Binding the flavodoxin-like domain of AscE with a nanobody

A surface rich in small polar side chains and exposed backbone offers many hydrogen bonds, but water competes for all of them. That was the problem posed by this site on the flavodoxin-like domain of AscE, a bifunctional cytochrome P450/NADPH–P450 reductase from Acremonium egyptiacum.

The target sequence was: MTILYGSDSGTCESMAQSLARAARGRGYGATVKTLDSAVEQVPKDQPVVIVSPSYNGQPPSNATDFVKWLEALDSKALKDVKYSVYGCGNKDYTSTFHRIPKLLDAEFERCGAKRIAETGLGDVTVGDIFSDFERWQDDQL

The starting nanobody was: QVQLQESGGGLVQPGGSLRLSCAASGSISSINSMGWYRQPPGKQREWVATIQRGGSTYYADSVKGRFAISRDNAKNTVYLQMNDLKPEDTAVYYCNADQDLIPSWGQGTQVTVSS

Structure prediction before any mutation:
Amino acid sequence: MTILYGSDSGTCESMAQSLARAARGRGYGATVKTLDSAVEQVPKDQPVVIVSPSYNGQPPSNATDFVKWLEALDSKALKDVKYSVYGCGNKDYTSTFHRIPKLLDAEFERCGAKRIAETGLGDVTVGDIFSDFERWQDDQL
Amino acid sequence: QVQLQESGGGLVQPGGSLRLSCAASGSISSINSMGWYRQPPGKQREWVATIQRGGSTYYADSVKGRFAISRDNAKNTVYLQMNDLKPEDTAVYYCNADQDLIPSWGQGTQVTVSS
Repeated sequence: MTILYGSDSGTCESMAQSLARAARGRGYGATVKTLDSAVEQVPKDQPVVIVSPSYNGQPPSNATDFVKWLEALDSKALKDVKYSVYGCGNKDYTSTFHRIPKLLDAEFERCGAKRIAETGLGDVTVGDIFSDFERWQDDQL
Repeated sequence: QVQLQESGGGLVQPGGSLRLSCAASGSISSINSMGWYRQPPGKQREWVATIQRGGSTYYADSVKGRFAISRDNAKNTVYLQMNDLKPEDTAVYYCNADQDLIPSWGQGTQVTVSS
């Protein structure tokens, strides 16, 4: 699998590394890359897992180019891509809650990609978001 | 809002060790993770290590086995123990925290690894 993340704070970096560790422990290959490093390079031959927050409705600094690129793609450009999305959110920011994870999910689907697991929408105001991610990550494996 | 203050940088020979400290003060509730980034000369800032709220630690591949992140909750301080330092570890090291998905940064501390 390829794990694409956005983060300015280490939270989604550490989630991506946790998933990669869990996948490798079960005998799967795993590659971790930033979203911006995957502009024009989204794999079609393996599952793609996306982990990203919204920062006040905006993408992380290492996902900005990816979002711009993705929004400009035509509706078949990601045909054959298999994907899932986990979003980190804060419910106290109701107007921007999960805006970027939801945008990424909708744009992948618009571009012809196939969602292969339910979108995860974690909330830092409810319990431990890392435990929430681990439950979602275990469902991927 | 959390305030972060780094210390412990300096000049060290290849193979040497340094310990960086990051003291957190101000509003420190709701911190989900703390960690370290670094900016090598002429390069973009890169992630180094993170300690999650629950104590789990994660590292960039370039520093695994050489660096260790830890936390002292009584002092609200995060440490980066850097061992077997190499010239490519030369950078400004920034402490970072995630507080309710709001990133905060320290001012940075210079680490120079030179023979």

Residues are numbered sequentially along each chain, without an antibody numbering scheme. Every structure and every change in binding came from computation, not measurement.

The site comprised a polar loop leading into a helix, from target D8 to R21, and a neighbouring patch that included target Y55, C88, V124 and F130. The binder's CDR3 lay over the loop and part of the patch, CDR1 reached toward F130, and CDR2 and framework residues followed the helix. Each step made one or more replacements in the running best.

The first step looked at Q52R in CDR2, and the predicted call was much weaker binding. Binder Q52 had hydrogen-bonded to target S14 and rested against S14 and F130. The arginine variant could not be placed reliably on the target. A longer, charged side chain may have been a poor fit between a small hydroxyl and an aromatic ring. The starting design remained the running best.

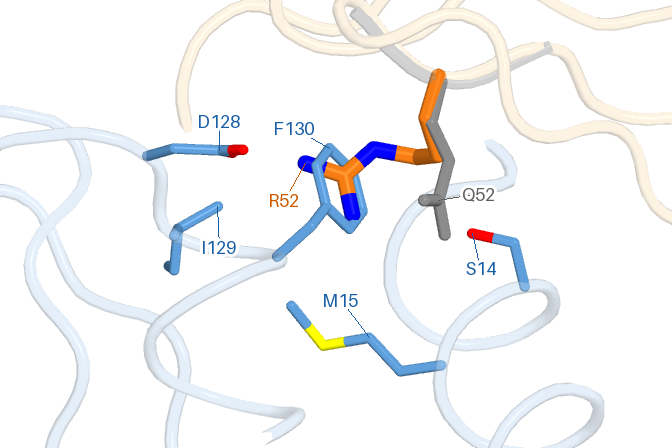
Q52R laid onto the earlier pose near target S14 and F130, with the old side chain gray, the new one orange and target residues blue. Only one of the repeated predictions is pictured each time, with dashes for its possible hydrogen bonds; the text counts only contacts that most of the models share.

With D98E+D100K in CDR3, affinity was expected to fall sharply. Binder D98 had hydrogen-bonded to target S9 and T11, while the backbone of binder D100 bonded to target N90. No dependable arrangement of the complex emerged, so the effect of lengthening one acid could not be separated from that of reversing the other's charge. Neither replacement was kept.

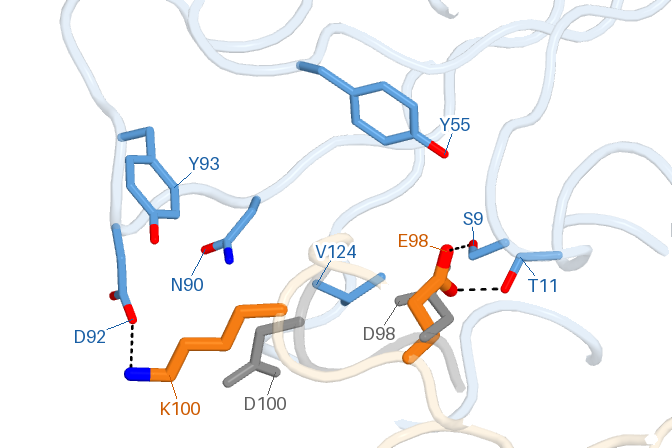
D98E+D100K near target S9, T11, Y55 and N90.

The thing to know about I102G, also in CDR3, was that it greatly weakened the predicted interaction. Binder I102 had only grazed target Y93, so lost contact hardly explains why the variant had no trustworthy binding position. Glycine gives a backbone extra freedom and may have loosened the loop. Isoleucine stayed.

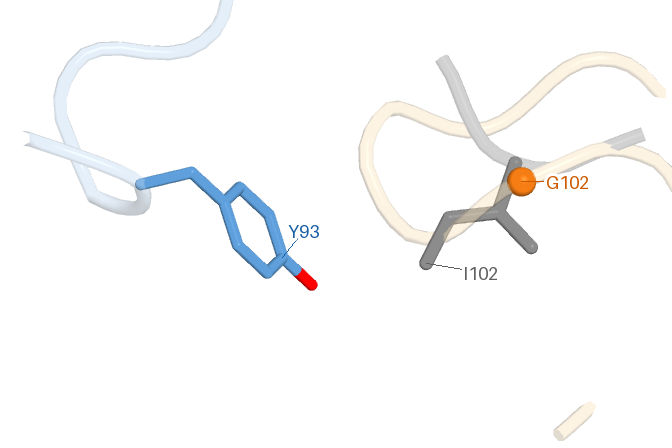
I102G laid onto the earlier pose beside target Y93.

Following Y58H in CDR2, the binder was predicted to bind far more weakly. Its tyrosine had lain along the target helix against S14, Q17, S18 and R21, whereas the histidine variant's placement was uncertain. The more polar imidazole ring may have suited that surface poorly, and it was dropped.

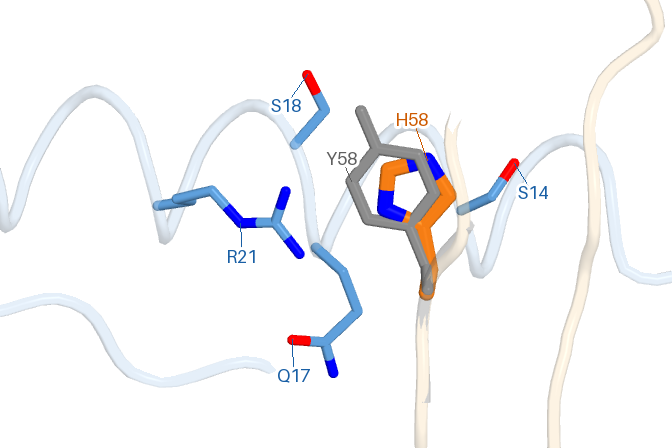
Y58H laid onto the earlier pose beside target S14, Q17, S18 and R21.

For S30N in CDR1, the predicted call was enhanced binding. Neither the serine nor the asparagine touched the target consistently, so the contacts do not explain the gain. An effect on the shape of CDR1 is one possibility. This variant became the running best.

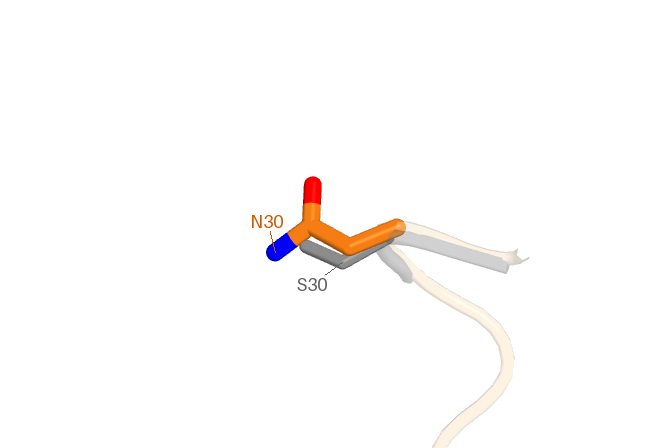
S30N, with no target residue close enough to be drawn.

With N32Q in the same loop, affinity was expected to increase. Binder N32 had leaned on target F130, and glutamine reached both F130 and V124. Its extra methylene probably gave better access to this nonpolar patch with little added bulk. N32Q joined S30N in the running best.

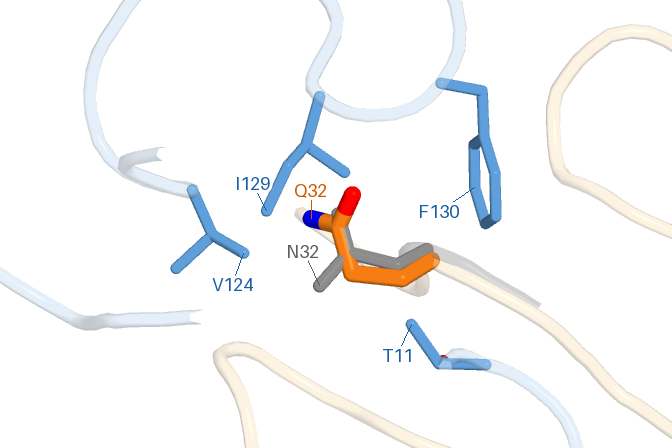
N32Q near target V124, I129 and F130.

Q32Y+P103L, spanning CDR1 and CDR3, greatly weakened the modelled interaction. The tyrosine kept the contacts with target V124 and F130 and added a hydrogen bond to the V124 backbone. The leucine touched target S9 as well as the proline's partners, D8 and Y55. Binder Y37 gained a bond to target E13, but binder S33 lost its bond to the target T11 backbone, and binder D98 no longer nestled against T11. Added bulk or the loss of proline's rigidity may have disturbed the fit. The pair was discarded.

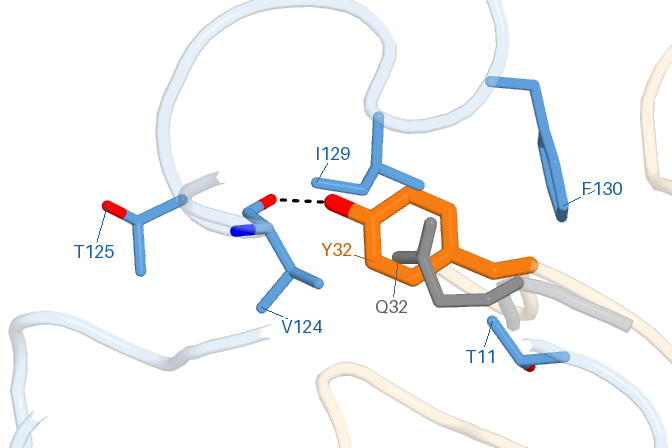
Q32Y near target T11, V124 and F130.

Following Q52E, the computed binding was far weaker. Glutamate still touched target F130, but it lost the hydrogen bond to S14 and brought a negative charge near target D128. Binder Q32 also came away from target F130, and binder T50 from target S14. Glutamate resembles glutamine in size but normally cannot donate a side-chain hydrogen bond. Together with Q52R, this suggested a preference for a neutral polar group, and Q52 stayed.

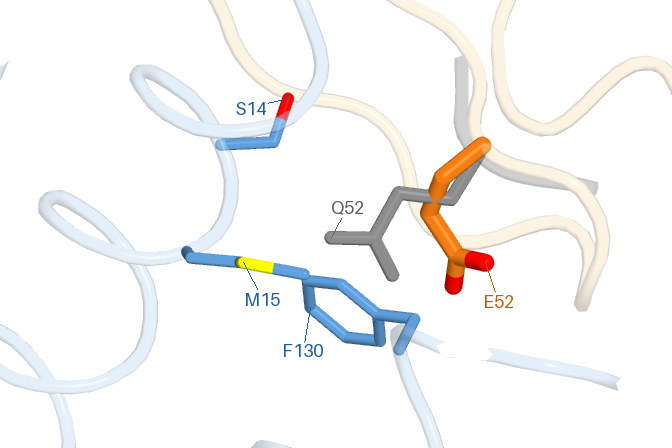
Q52E near target S14, M15 and F130.

For Q32Y+I102R, the predicted call was greatly reduced binding. Tyrosine again bonded to the target V124 backbone, arginine made fuller contact with target Y93 than isoleucine had, and binder Y37 bonded to target E13. These gains do not explain the result. Q32Y was common to this step and the pairing with P103L, which made it a suspect without isolating it. The running best was unchanged.

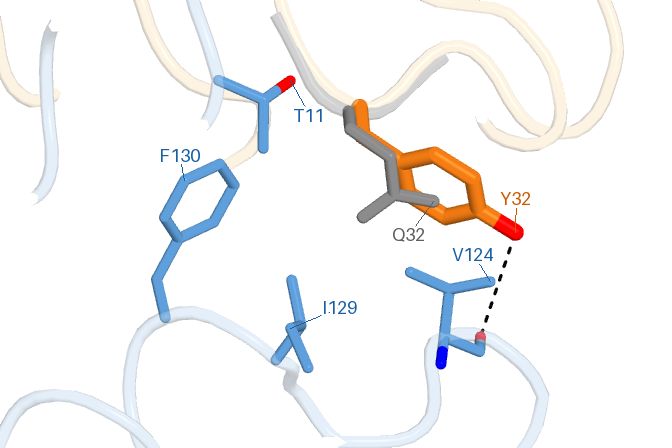
Q32Y beside target V124, I129 and F130.

With I102K, affinity was expected to stay about where it was. Lysine gave up the isoleucine's glancing contact with target Y93, while neighbouring binder P103 picked up target S9. Since lysine was tolerated and glycine was not, this position probably mattered more for loop conformation than for touching the target. The replacement was not carried forward.

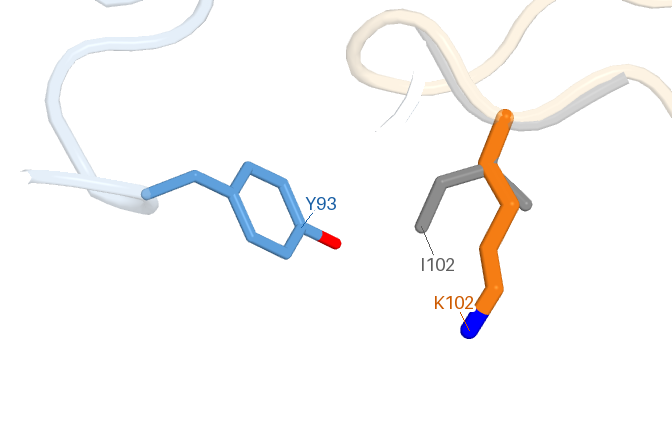
I102K beside target Y93.

D98E, now on its own, severely weakened the predicted interaction. Glutamate kept the hydrogen bonds to target S9 and T11 and added one to Y55, and binder Y37 bonded to target E13. However, the snug contact that aspartate had made with target T11 was gone. The target loop seemed to favor a carboxylate on a short side chain, with geometry counting for more than extra bonds. Aspartate was retained.

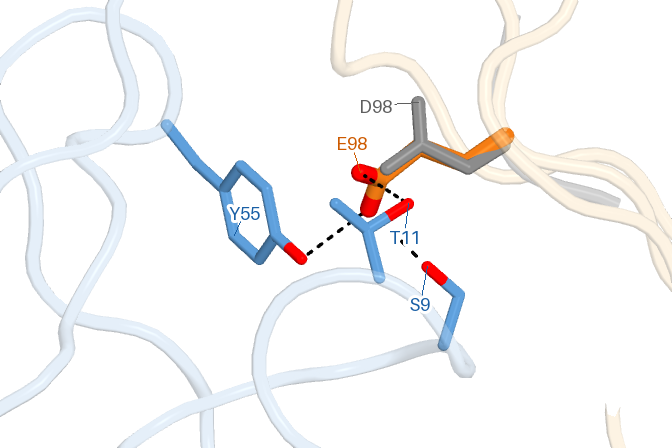
D98E near target S9, T11 and Y55.

Following Q32W+P103R, the binder was predicted to bind much more weakly. Binder Q32 had rested on target V124 and F130, and binder P103 on target D8 and Y55. The variant had no credible docked position. Crowding by either large side chain, or a less rigid CDR3, could have been responsible. Both replacements were set aside.

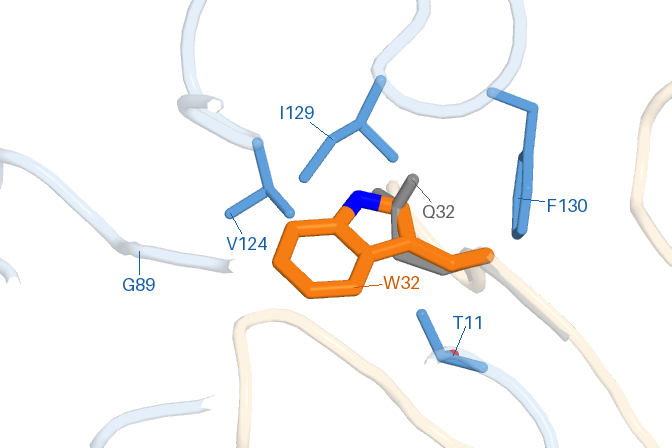
Q32W laid onto the earlier pose near target T11, V124 and F130.

For I31L+Y58V, in CDR1 and CDR2, the predicted call was enhanced binding. Binder position 31 had no lasting target contact before or after. Valine touched only target S14, giving up the tyrosine's contacts with Q17, S18 and R21, including a hydrogen bond to S18.

The surroundings shifted too. Binder Y37 bonded to target E13 and binder D100 met target V124, while binder K64 came near the similarly charged target R21. Binder Q32 left target F130, binder Q52 sat less closely against target S14, and the backbone of binder T57 lost its bond to target R21. A small nonpolar residue at binder position 58 may have let the nanobody settle differently, which the polar histidine ring perhaps could not, but neither replacement was tested alone. The pair entered the running best.

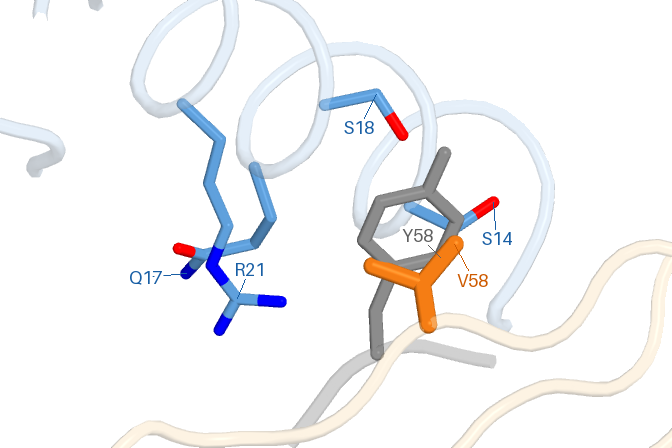
Y58V near target S14, Q17, S18 and R21.

With R53M+D100E, in CDR2 and CDR3, affinity was expected to change little. Binder R53 had skimmed target V124, G127 and F130, whereas methionine lay against D128 and F130. Glutamate preserved the backbone bond to target N90 and the contact with V124, but approached the negative charge of target D92. Binder N30 gained a bond to the target V124 backbone. Better packing and repulsion may have cancelled, or neither may have mattered much. The pair was not kept.

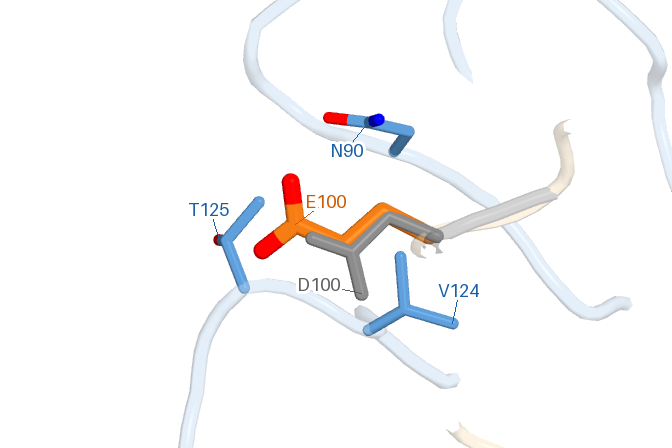
D100E near target N90, V124 and T125.

Q32R+D98I greatly weakened the computed interaction. Binder Q32 had touched target V124, and binder D98 had bonded to target S9 and T11. No reliable complex was obtained for the variant. An isoleucine side chain cannot accept hydrogen bonds, and arginine would bring charge to a nonpolar patch, so either could have contributed. The running best stood.

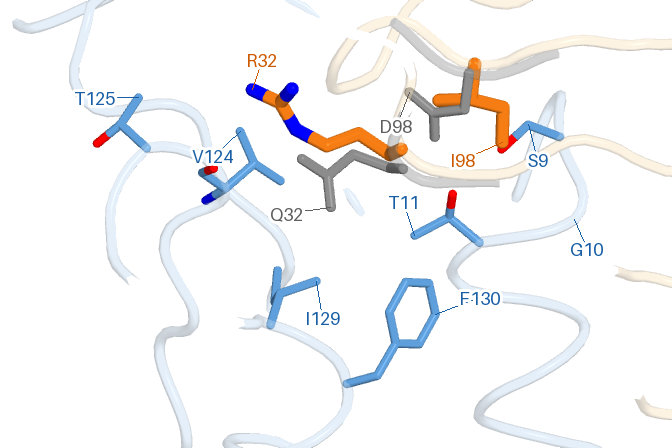
Q32R+D98I laid onto the earlier pose near target S9, T11, V124 and F130.

Following T50L in CDR2, predicted binding was far weaker. Leucine touched target G10 and S14 just as threonine had. Around it, though, hydrogen bonds disappeared between binder S33 and the target T11 backbone, binder Y37 and the target S9 backbone, and binder Q52 and target S14. New bonds from binder N30 and Q32 to the target backbone at V124, G127 and I129 did not compensate. The larger side chain probably wedged the central polar partners apart, and threonine stayed.

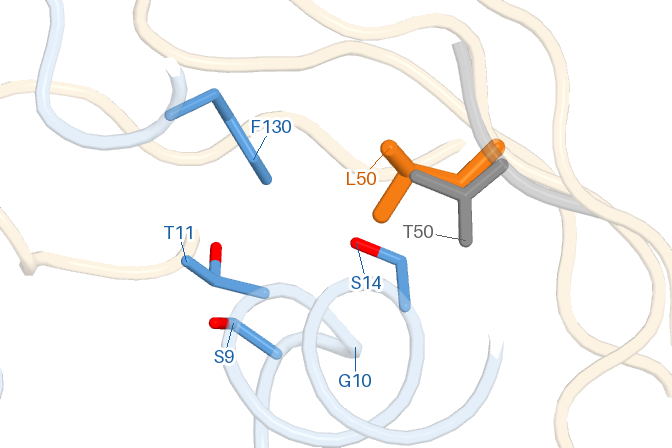
T50L near target S9, G10, T11 and S14.

For L101M in CDR3, the predicted call was essentially unchanged binding. Leucine had sat against target Y55, C88, G89 and V124, and methionine extended this to P53 and N90. The pocket apparently accepted either nonpolar side chain, with methionine's flexibility perhaps offsetting its reach. The running best kept leucine.

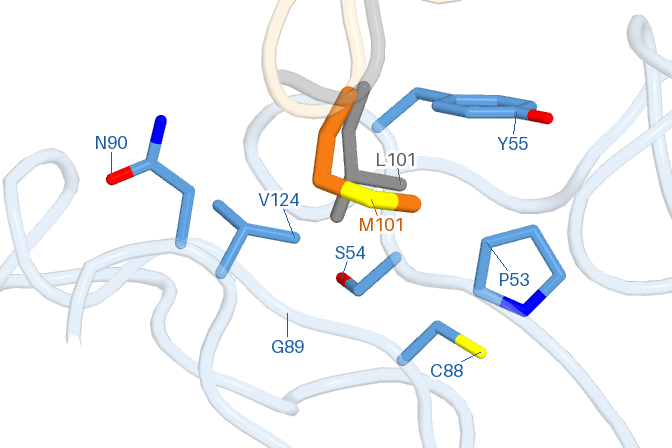
L101M among target P53, Y55, C88, G89, N90 and V124.

With Y59W+D98A, in CDR2 and CDR3, affinity was expected to drop steeply. Tryptophan lay against target R21, replacing the bond made to it by the binder Y59 backbone. Alanine only brushed target S9 and T11 and lost the bonds to both. Binder S33 and Y37 lost their bonds to the target T11 and S9 backbone, and binder T50 left target G10. Binder V58 gained target Q17 and S18, and binder L101 gained target T11. Loss of the carboxylate was a plausible cause, though not isolated, and the pair was rejected.

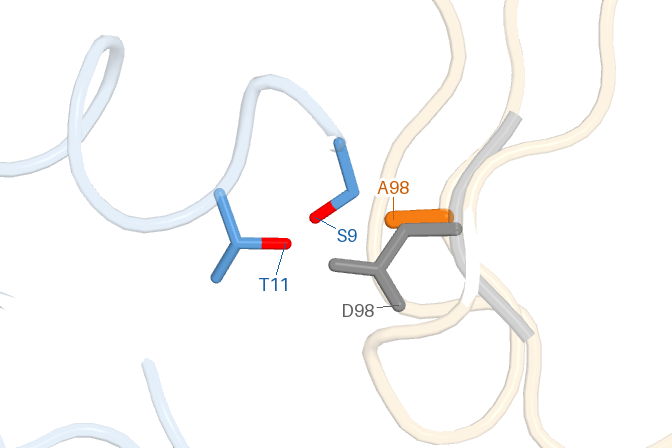
D98A near target S9 and T11.

The best design overall carried S30N+I31L+N32Q+Y58V. It had a confidently modelled interface and was predicted to bind far better than the starting nanobody.

Its sequence was: QVQLQESGGGLVQPGGSLRLSCAASGSISNLQSMGWYRQPPGKQREWVATIQRGGSTVYADSVKGRFAISRDNAKNTVYLQMNDLKPEDTAVYYCNADQDLIPSWGQGTQVTVSS

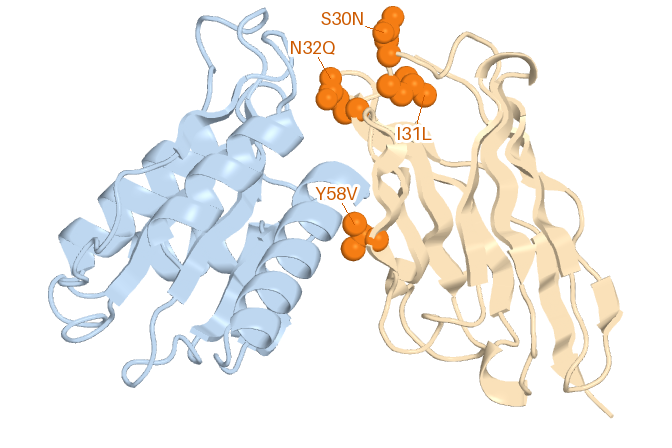
The final complex, with the target pale blue, the binder pale orange and side chains that differ from the start shown as orange spheres.

The predictions favored a close polar fit around target D8 to T11. Binder D98 supplied the short carboxylate for that loop, supported by hydrogen bonds from binder S33, Y37 and N96, although those supporting residues were never varied. Along the target helix, the favored side chains were a small threonine at binder position 50, a neutral amide at 52 and a compact valine at 58, the last tested only alongside I31L. Binder W47 and D61, also unvaried, added packing against target E13 and Q17 and a salt bridge to target R21.

Around target V124, the predictions favored glutamine at binder position 32 and leucine or methionine at 101, with binder P103 resting on target D8 and Y55. They argued against charge at binder position 52, leucine at 50, histidine at 58, glycine at 102 and a longer acid at 98. Large residues at binder position 32 and replacements of P103 also fared poorly, though only in combinations. Throughout, extra contacts at the edges did not make up for disturbing the fit around the target's polar loop.